Q: What surface does this nanobody cover on its target, an HTH Mu-type domain-containing protein from Pseudoalteromonas?

The target sequence is: MTQKARLQEIITGPEYWTLEEICNASETIFHKKDTPAAMSARWREIVDGPNLTKLKRVRKGTKNLWEYRIQAEPANDD

The starting nanobody is: EVQLLESGGGEVQPGGSLRLSCAASGFPLRTVWSSWYRQAPGKQREWVSTITNGAVTAYAESVKGRFTISRDNAKNTLYLQMSSLRAEDTAVYYCATIRYYYRGGLLEVDIYWGQGTLVTVKP

Predicted structure:
Amino acid sequence: MTQKARLQEIITGPEYWTLEEICNASETIFHKKDTPAAMSARWREIVDGPNLTKLKRVRKGTKNLWEYRIQAEPANDD
Amino acid sequence: EVQLLESGGGEVQPGGSLRLSCAASGFPLRTVWSSWYRQAPGKQREWVSTITNGAVTAYAESVKGRFTISRDNAKNTLYLQMSSLRAEDTAVYYCATIRYYYRGGLLEVDIYWGQGTLVTVKP
């Protein structure tokens, strides 16, 4: 499973994630060590499309802490 | 409330097969990320496999090609199909669920563990 695929799987859904939270989840779920810089690079490689919307915002109560989310249309709900 | 109950462990010959089950109650498995772990006597617990809420699977290198994780959403049950079993696969196998959610503006994680089921591969 590629680093880009791990990122996409973690942040697809209703919650927003900081880069540090993404890296912690990658270690917890996939047992892969990732860095915030690498995951930021993978984020930029993901392309918006009719079935995938990239979202980001500054986390409430912070100055510059960005958090990331992907909204995707489900292909099959099993 | 939240319960995970493993079953399907037992004794098996080398090269044999077993299917482990993890029945979940209190929440739908399709809403969480689910994993199998194992712990051999005197060793640290090690990750075996994960299935995401999106049904994407990942495996530890030591089990890849021999084990298959799956989920039956209608039965709310996680499975581990084990084949080509070896003596090194002898361990207590645990299912775990991982749920991320917001509470008070913070992203939090809940991890729930089953009690385990013993798999013994005879020498």

A: It covers a patch of helices and loops, including the target's hydrophobic Ile10, Trp17, Ala25, Ile29 and Phe30, its acidic Glu9, Glu15 and Glu21, and His31. Numbering is sequential along each chain, with no antibody scheme. All structures and binding changes here are computed predictions, not measurements. Each variant is compared with the parent sequence, the best design so far, and only improvements are carried forward.

Q: Would Val56Thr + Ile111Val disrupt binding to the target?

A: No, predicted binding looks undisturbed. In CDR2, Thr56 keeps valine's contacts with target Met1 and Glu9 and adds a hydrogen bond to Glu9. In CDR3, Val111 loses a faint contact with target Thr28.

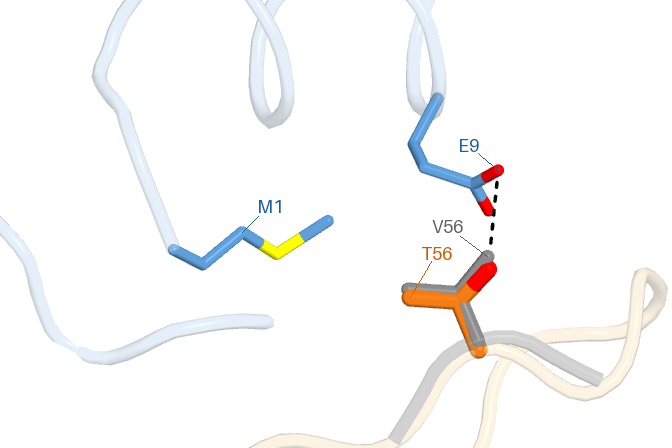
Val56Thr beside target Met1 and Glu9, with the old side chain gray, the new one orange and target residues blue. Throughout, dashed lines are the polar contacts of just the one model drawn; the description keeps to bonds found in a majority of the models.

Q: If Arg30His were made, would binding suffer?

A: No, it is expected to hold steady. Neither arginine nor histidine at this CDR1 position makes lasting contact with the target.

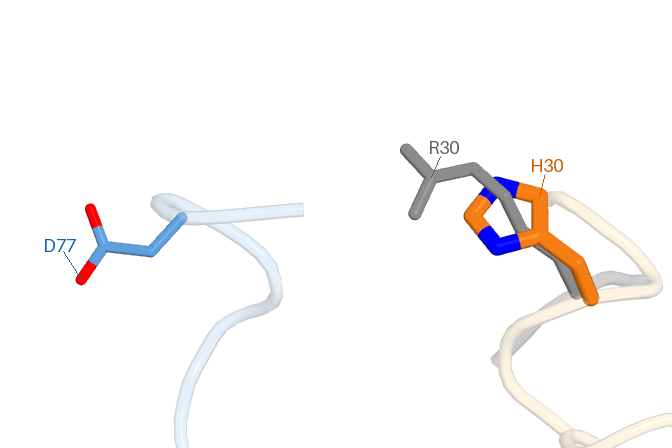
Arg30His, shown with target Asp77.

Q: Can Trp33Met + Thr52Arg be regarded as beneficial?

A: No, the pair is predicted to be detrimental. In the parent sequence, Trp33 of CDR1 rests against target Glu9, Ile10 and Ile29, while Thr52 of CDR2 hydrogen-bonds to Glu9 and touches Phe30. The variant cannot be placed reliably on the target. Losing the ring or crowding position 52 could each be responsible.

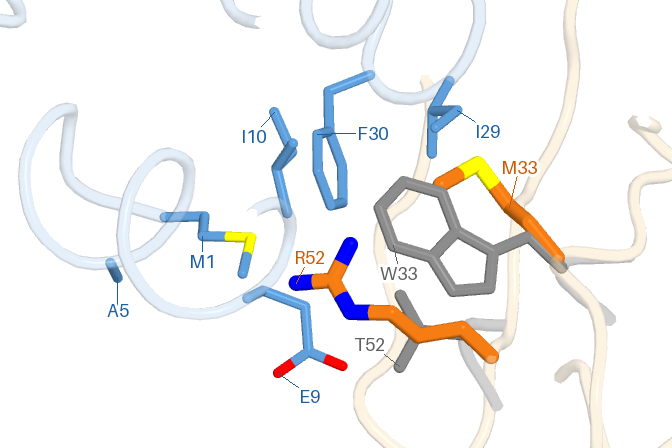
Trp33Met + Thr52Arg laid onto the parent's pose, near target Glu9, Ile10, Ile29 and Phe30.

Q: Relative to the parent sequence, is Arg30Tyr a tighter or a looser binder?

A: Neither; modelled affinity is about the same. Tyrosine also finds no steady partner, suggesting that binder position 30 lies outside the working interface.

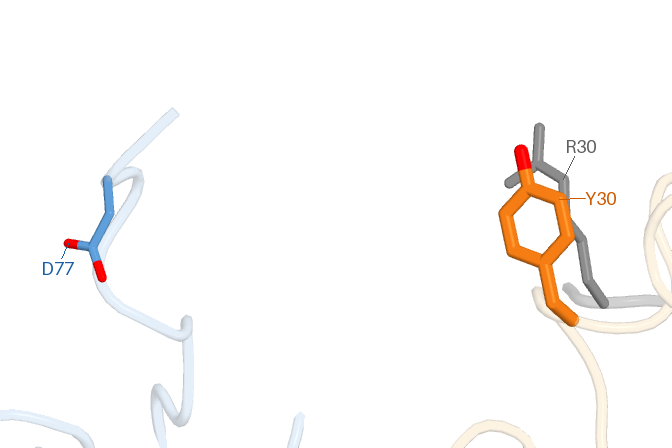
Arg30Tyr, shown with target Asp77.

Q: Would Trp33Met + Val56Asn disrupt binding?

A: Yes, predicted binding is weaker. With no dependable bound structure, it is unclear what replaces Trp33 against the target's isoleucines or Val56 against its Met1 and Glu9. Both variants containing Trp33Met fare worse, which casts suspicion on losing the ring, though neither isolates that mutation.

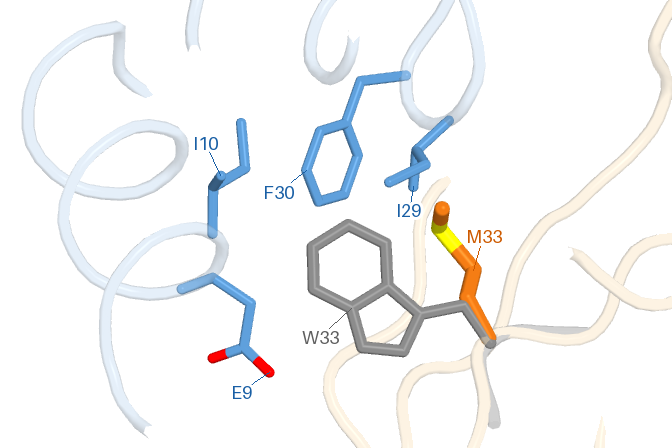
Trp33Met laid onto the parent's pose, with target Glu9, Ile10, Ile29 and Phe30.

Q: With Ile111Asp, would binding suffer?

A: Yes, it is predicted to suffer greatly, and the binder's placement becomes uncertain. Ile111 only grazes target Thr28, so its contacts do not explain the loss. Since valine is tolerated here, the loop may need a nonpolar residue to hold its shape, or a negative charge may be unwelcome near this acidic surface.

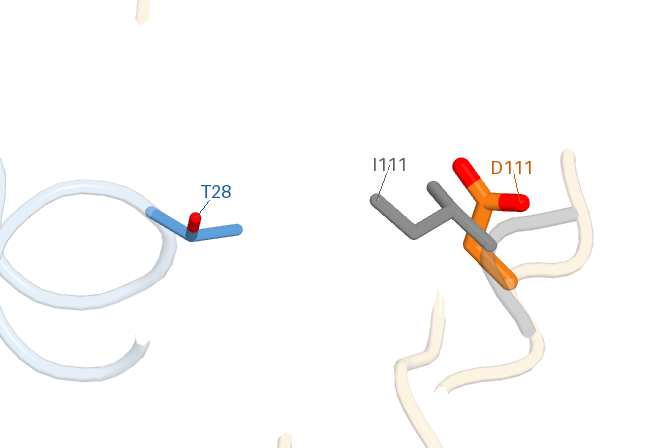
Ile111Asp beside target Thr28.

Q: Can Leu106Ser be considered beneficial for engaging the target?

A: Yes, it is computed to be beneficial, and it joins the parent sequence. Leu106 in CDR3 has no stable target contact, whereas serine brushes target Glu21 and Arg59. The backbone of binder Leu107 gains a hydrogen bond to Glu21, while binder Tyr102 loses its contact with target Glu15 and its bond to the Tyr16 backbone. A small polar residue may let the loop settle differently.

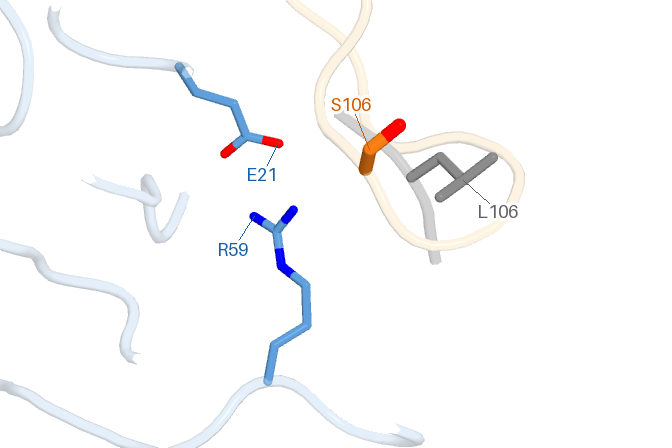
Leu106Ser with target Glu21 and Arg59.

Q: Does Thr50Gly make a tighter or a looser binder than this parent sequence?

A: Neither, by the prediction. Thr50 in CDR2 hydrogen-bonds to the backbone of target Ile29, which glycine hardly reaches. Binder Tyr37 also lets go of target His31, and Tyr100 of Ile29. New contacts may compensate: binder Trp33, Val56 and Tyr102 reach target Ala25, Phe30 and Glu67, respectively.

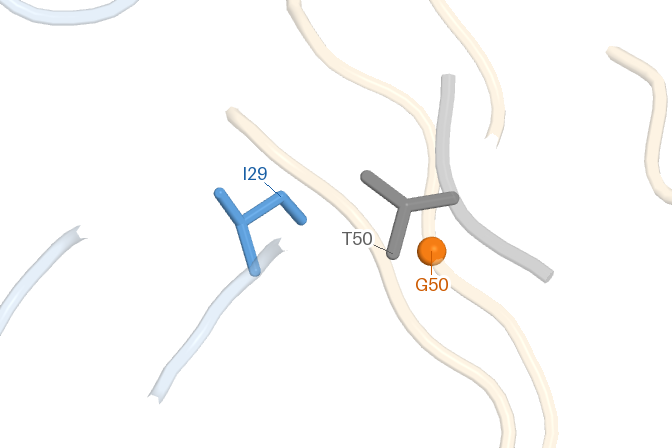
Thr50Gly beside target Ile29.

Q: Would Trp33Phe + Tyr101Val disrupt binding?

A: No, predicted binding is greatly enhanced, and both mutations are carried forward. Phe33 keeps tryptophan's contacts with target Glu9 and Ile29 but gives up Ile10 and Phe30, and binder Ile98 now meets Ile29. Position 101 in CDR3 has no steady target contact either way. The smaller ring may allow closer seating, or valine may favor a useful loop shape; the credit cannot be divided.

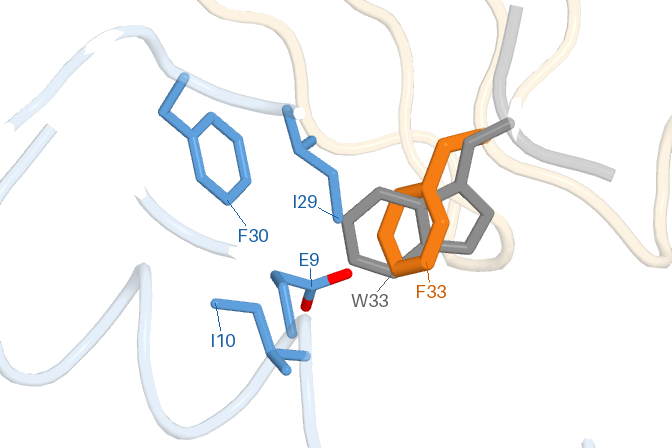
Trp33Phe among target Glu9, Ile10, Ile29 and Phe30.

Q: If Ser35Gly were made, would binding suffer?

A: No, modelled binding holds steady. Ser35 in CDR1 only skims target Ile29, and glycine gives up that touch at no evident cost.

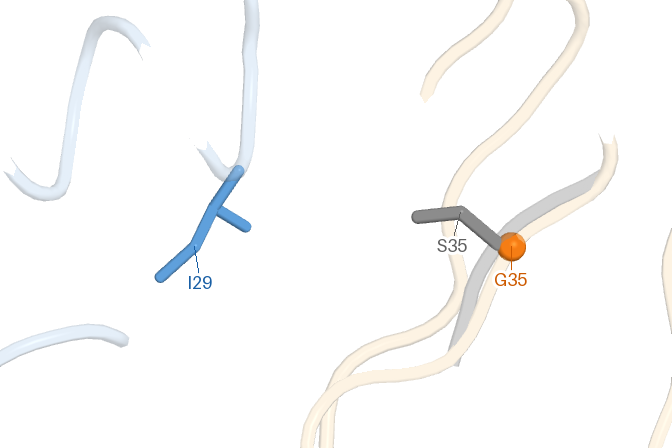
Ser35Gly near target Ile29.

Q: Can Val56Lys + Tyr100Leu be regarded as beneficial?

A: No, the pair is predicted to be inconsequential. Lys56 still lies against target Met1 and Glu9. Tyr100 in CDR3 spans target Trp17, Ala25 and Ile29, while leucine retains only Trp17, and binder Ile98 leaves target Thr28. Perhaps in compensation, binder Phe33 and Thr50 reach target Phe30, and Tyr37 hydrogen-bonds to the Thr28 backbone.

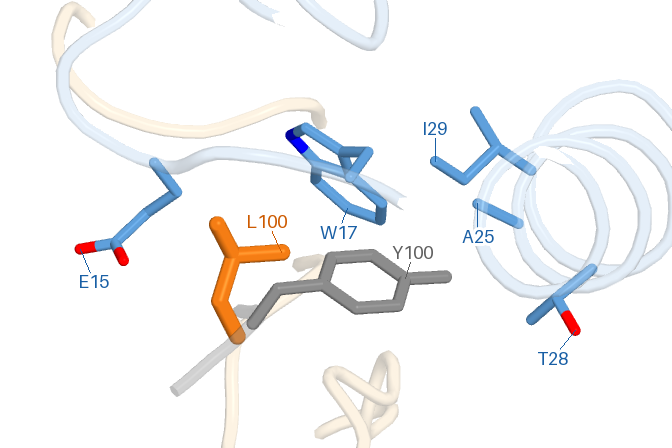
Tyr100Leu with target Trp17, Ala25 and Ile29.

Q: Is the Ala58Trp variant tighter or looser than the parent sequence?

A: Far looser, as modelled. Ala58 in CDR2 sits against target Phe30, whereas tryptophan lies on target Met1 and Ala5. Binder Thr50 loses its bond to target Ile29, Thr52 leaves Phe30, and Val56 leaves Met1. The bulky ring probably pries CDR2 out of position, and new CDR3 contacts from Ser106 and Val109 do not make up for it.

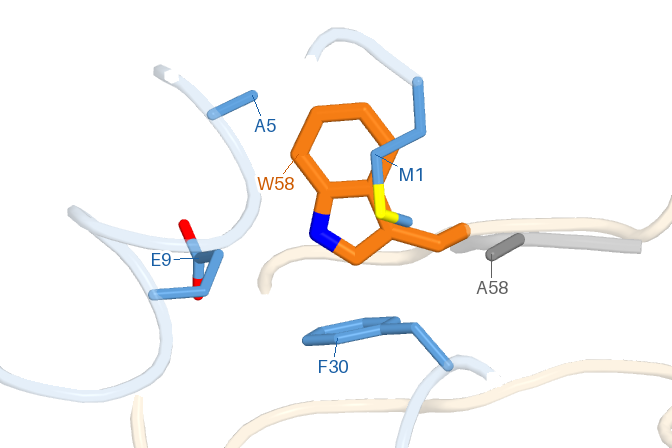
Ala58Trp with target Met1, Ala5, Glu9 and Phe30.

Q: Would Phe33Arg + Ser35Asp disrupt binding?

A: Yes, severe disruption is predicted, with no trustworthy bound arrangement. Phe33 leans on target Glu9 and Ile29, and Ser35 lies just within reach of Ile29. Burying charges beside that hydrophobic side chain is probably costly, though this pair cannot show which mutation matters.

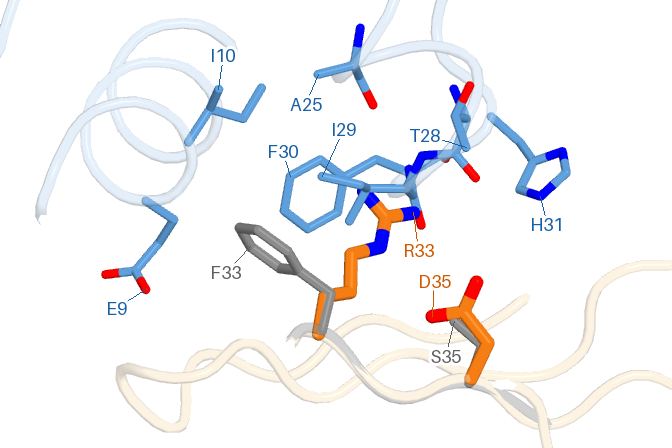
Phe33Arg + Ser35Asp laid onto the parent's pose, near target Glu9, Ile10, Thr28 and Ile29.

Q: With Ala55Gly, would binding suffer?

A: No, it is expected to stay level. This CDR2 position has no persistent target contact with or without its methyl group.

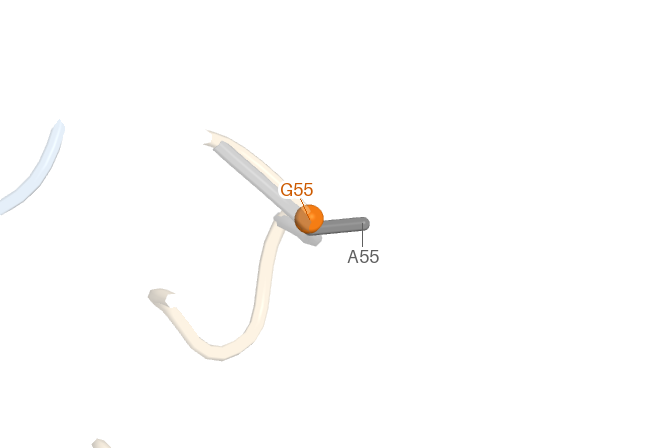
Ala55Gly, with no target residue close enough to draw.

Q: Is Ser35Asp beneficial on its own?

A: No, it is predicted to be highly detrimental, and the complex is again poorly defined. Serine's light touch on target Ile29 is dispensable, as glycine shows, so the likely trouble is aspartate's added charge or bulk. This mutation alone could account for the loss with Phe33Arg + Ser35Asp.

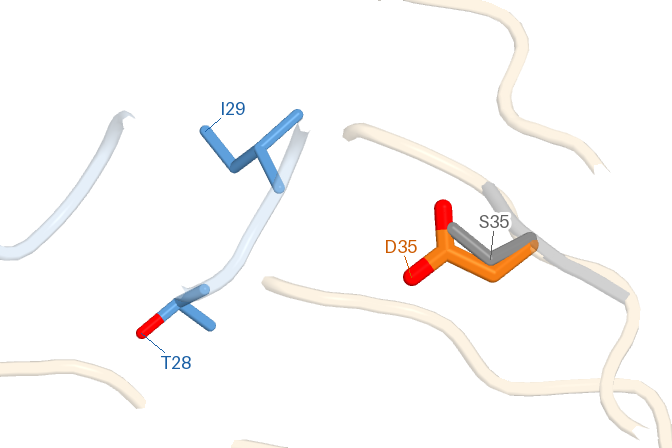
Ser35Asp laid onto the parent's pose, beside target Thr28 and Ile29.

Q: Relative to the parent sequence, is Asn53Arg tighter or looser?

A: Tighter in the prediction, so it is kept. Asn53 in CDR2 has no steady partner, but arginine forms a salt bridge with target Glu15 and hydrogen-bonds to the backbone of Ile10 and Thr12. Its length and positive charge appear well suited to the carboxylate and backbone carbonyls there. Binder Phe33 also gains contact with Ile10.

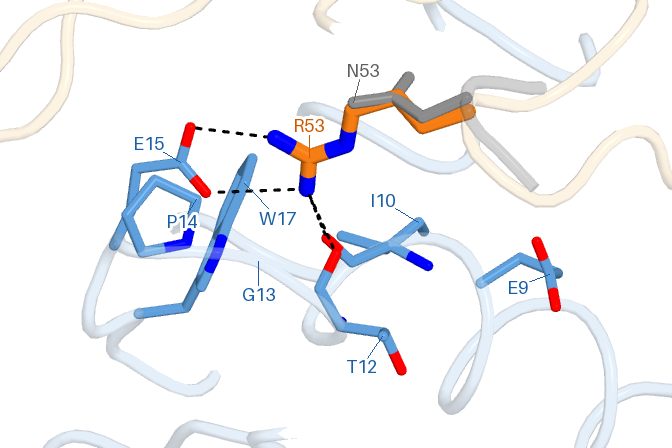
Asn53Arg with target Ile10, Thr12 and Glu15.

Q: Would Phe33Arg + Leu107Phe disrupt binding?

A: Yes, computed binding falls sharply, and no reliable complex emerges. In the parent sequence, Phe33 covers target Glu9, Ile10 and Ile29, while Leu107 in CDR3 nestles against Glu15, Trp17 and Glu21. A buried charge at 33 or a larger ring at 107 could spoil either fit.

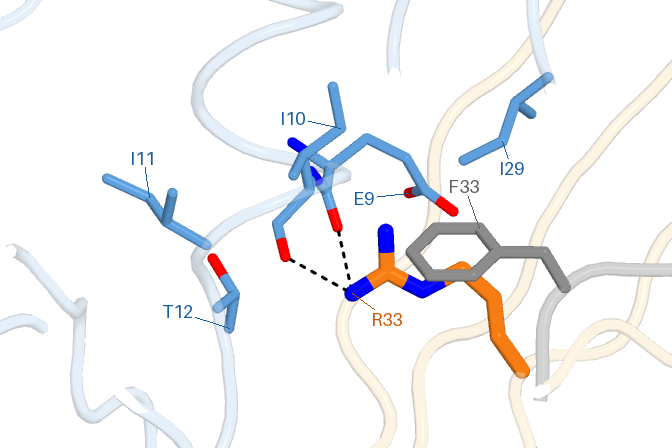
Phe33Arg with target Glu9, Ile10 and Ile29.

Q: If Thr52Ser + Ala55Gly were made, would binding suffer?

A: No, predicted binding holds. Ser52 preserves the hydroxyl and the hydrogen bond to target Glu9. It loses contact with target Phe30, but binder Thr50 picks up packing against Ile29 and Phe30. Position 55 again stays clear of the target.

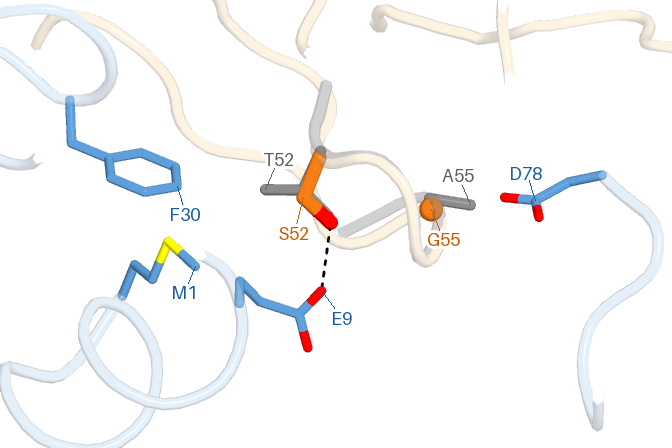
Thr52Ser + Ala55Gly with target Met1, Glu9 and Phe30.

Q: Can Val56Lys alone be regarded as beneficial?

A: No, it is inconsequential as modelled. Lysine keeps valine's contact with target Glu9, without forming a salt bridge, and loses Met1. A nearby opposite charge is apparently not enough.

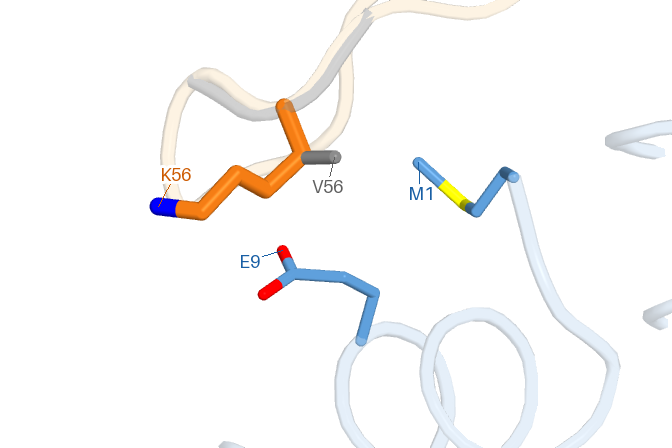
Val56Lys beside target Met1 and Glu9.

Q: Which design comes out best overall?

A: The one carrying Trp33Phe + Asn53Arg + Tyr101Val + Leu106Ser. It is predicted to bind far better than the start, with a confidently modelled interface.

Its sequence is: EVQLLESGGGEVQPGGSLRLSCAASGFPLRTVFSSWYRQAPGKQREWVSTITRGAVTAYAESVKGRFTISRDNAKNTLYLQMSSLRAEDTAVYYCATIRYVYRGGSLEVDIYWGQGTLVTVKP

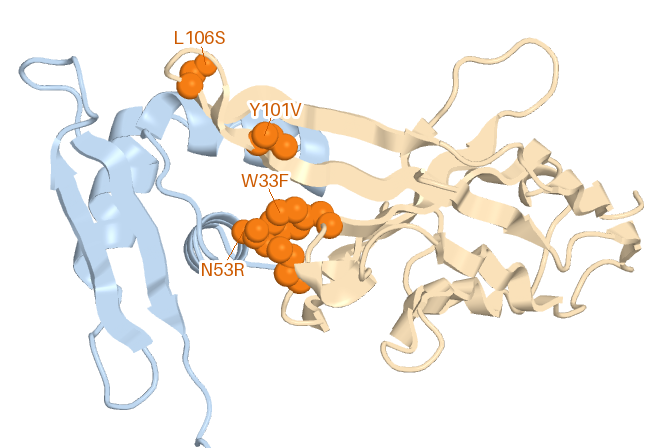
The final complex, target pale blue and binder pale orange, with side chains that differ from the start as orange spheres.

Q: What does this target want from a binder?

A: The predictions favor hydrophobic cover for target Ile29, supplied by binder Phe33, Ile98 and Tyr100, although phenylalanine's advantage is seen only together with Val101. They favor a long, positive side chain at 53 reaching target Glu15 and nearby backbone, and a small polar one at 106, beside Leu107 on target Trp17 and Glu21. The best design also keeps a small residue at 58 against target Phe30, a hydroxyl at 52 for Glu9, and framework Tyr37 and Trp47 against His31.

Binder positions 30, 50, 55, 56 and 100 accept at least some substitutions without predicted gain. The predictions argue against aspartate at 35 or 111 and a bulky ring at 58. They also disfavor every variant lacking an aromatic ring at 33, though each carries a second mutation.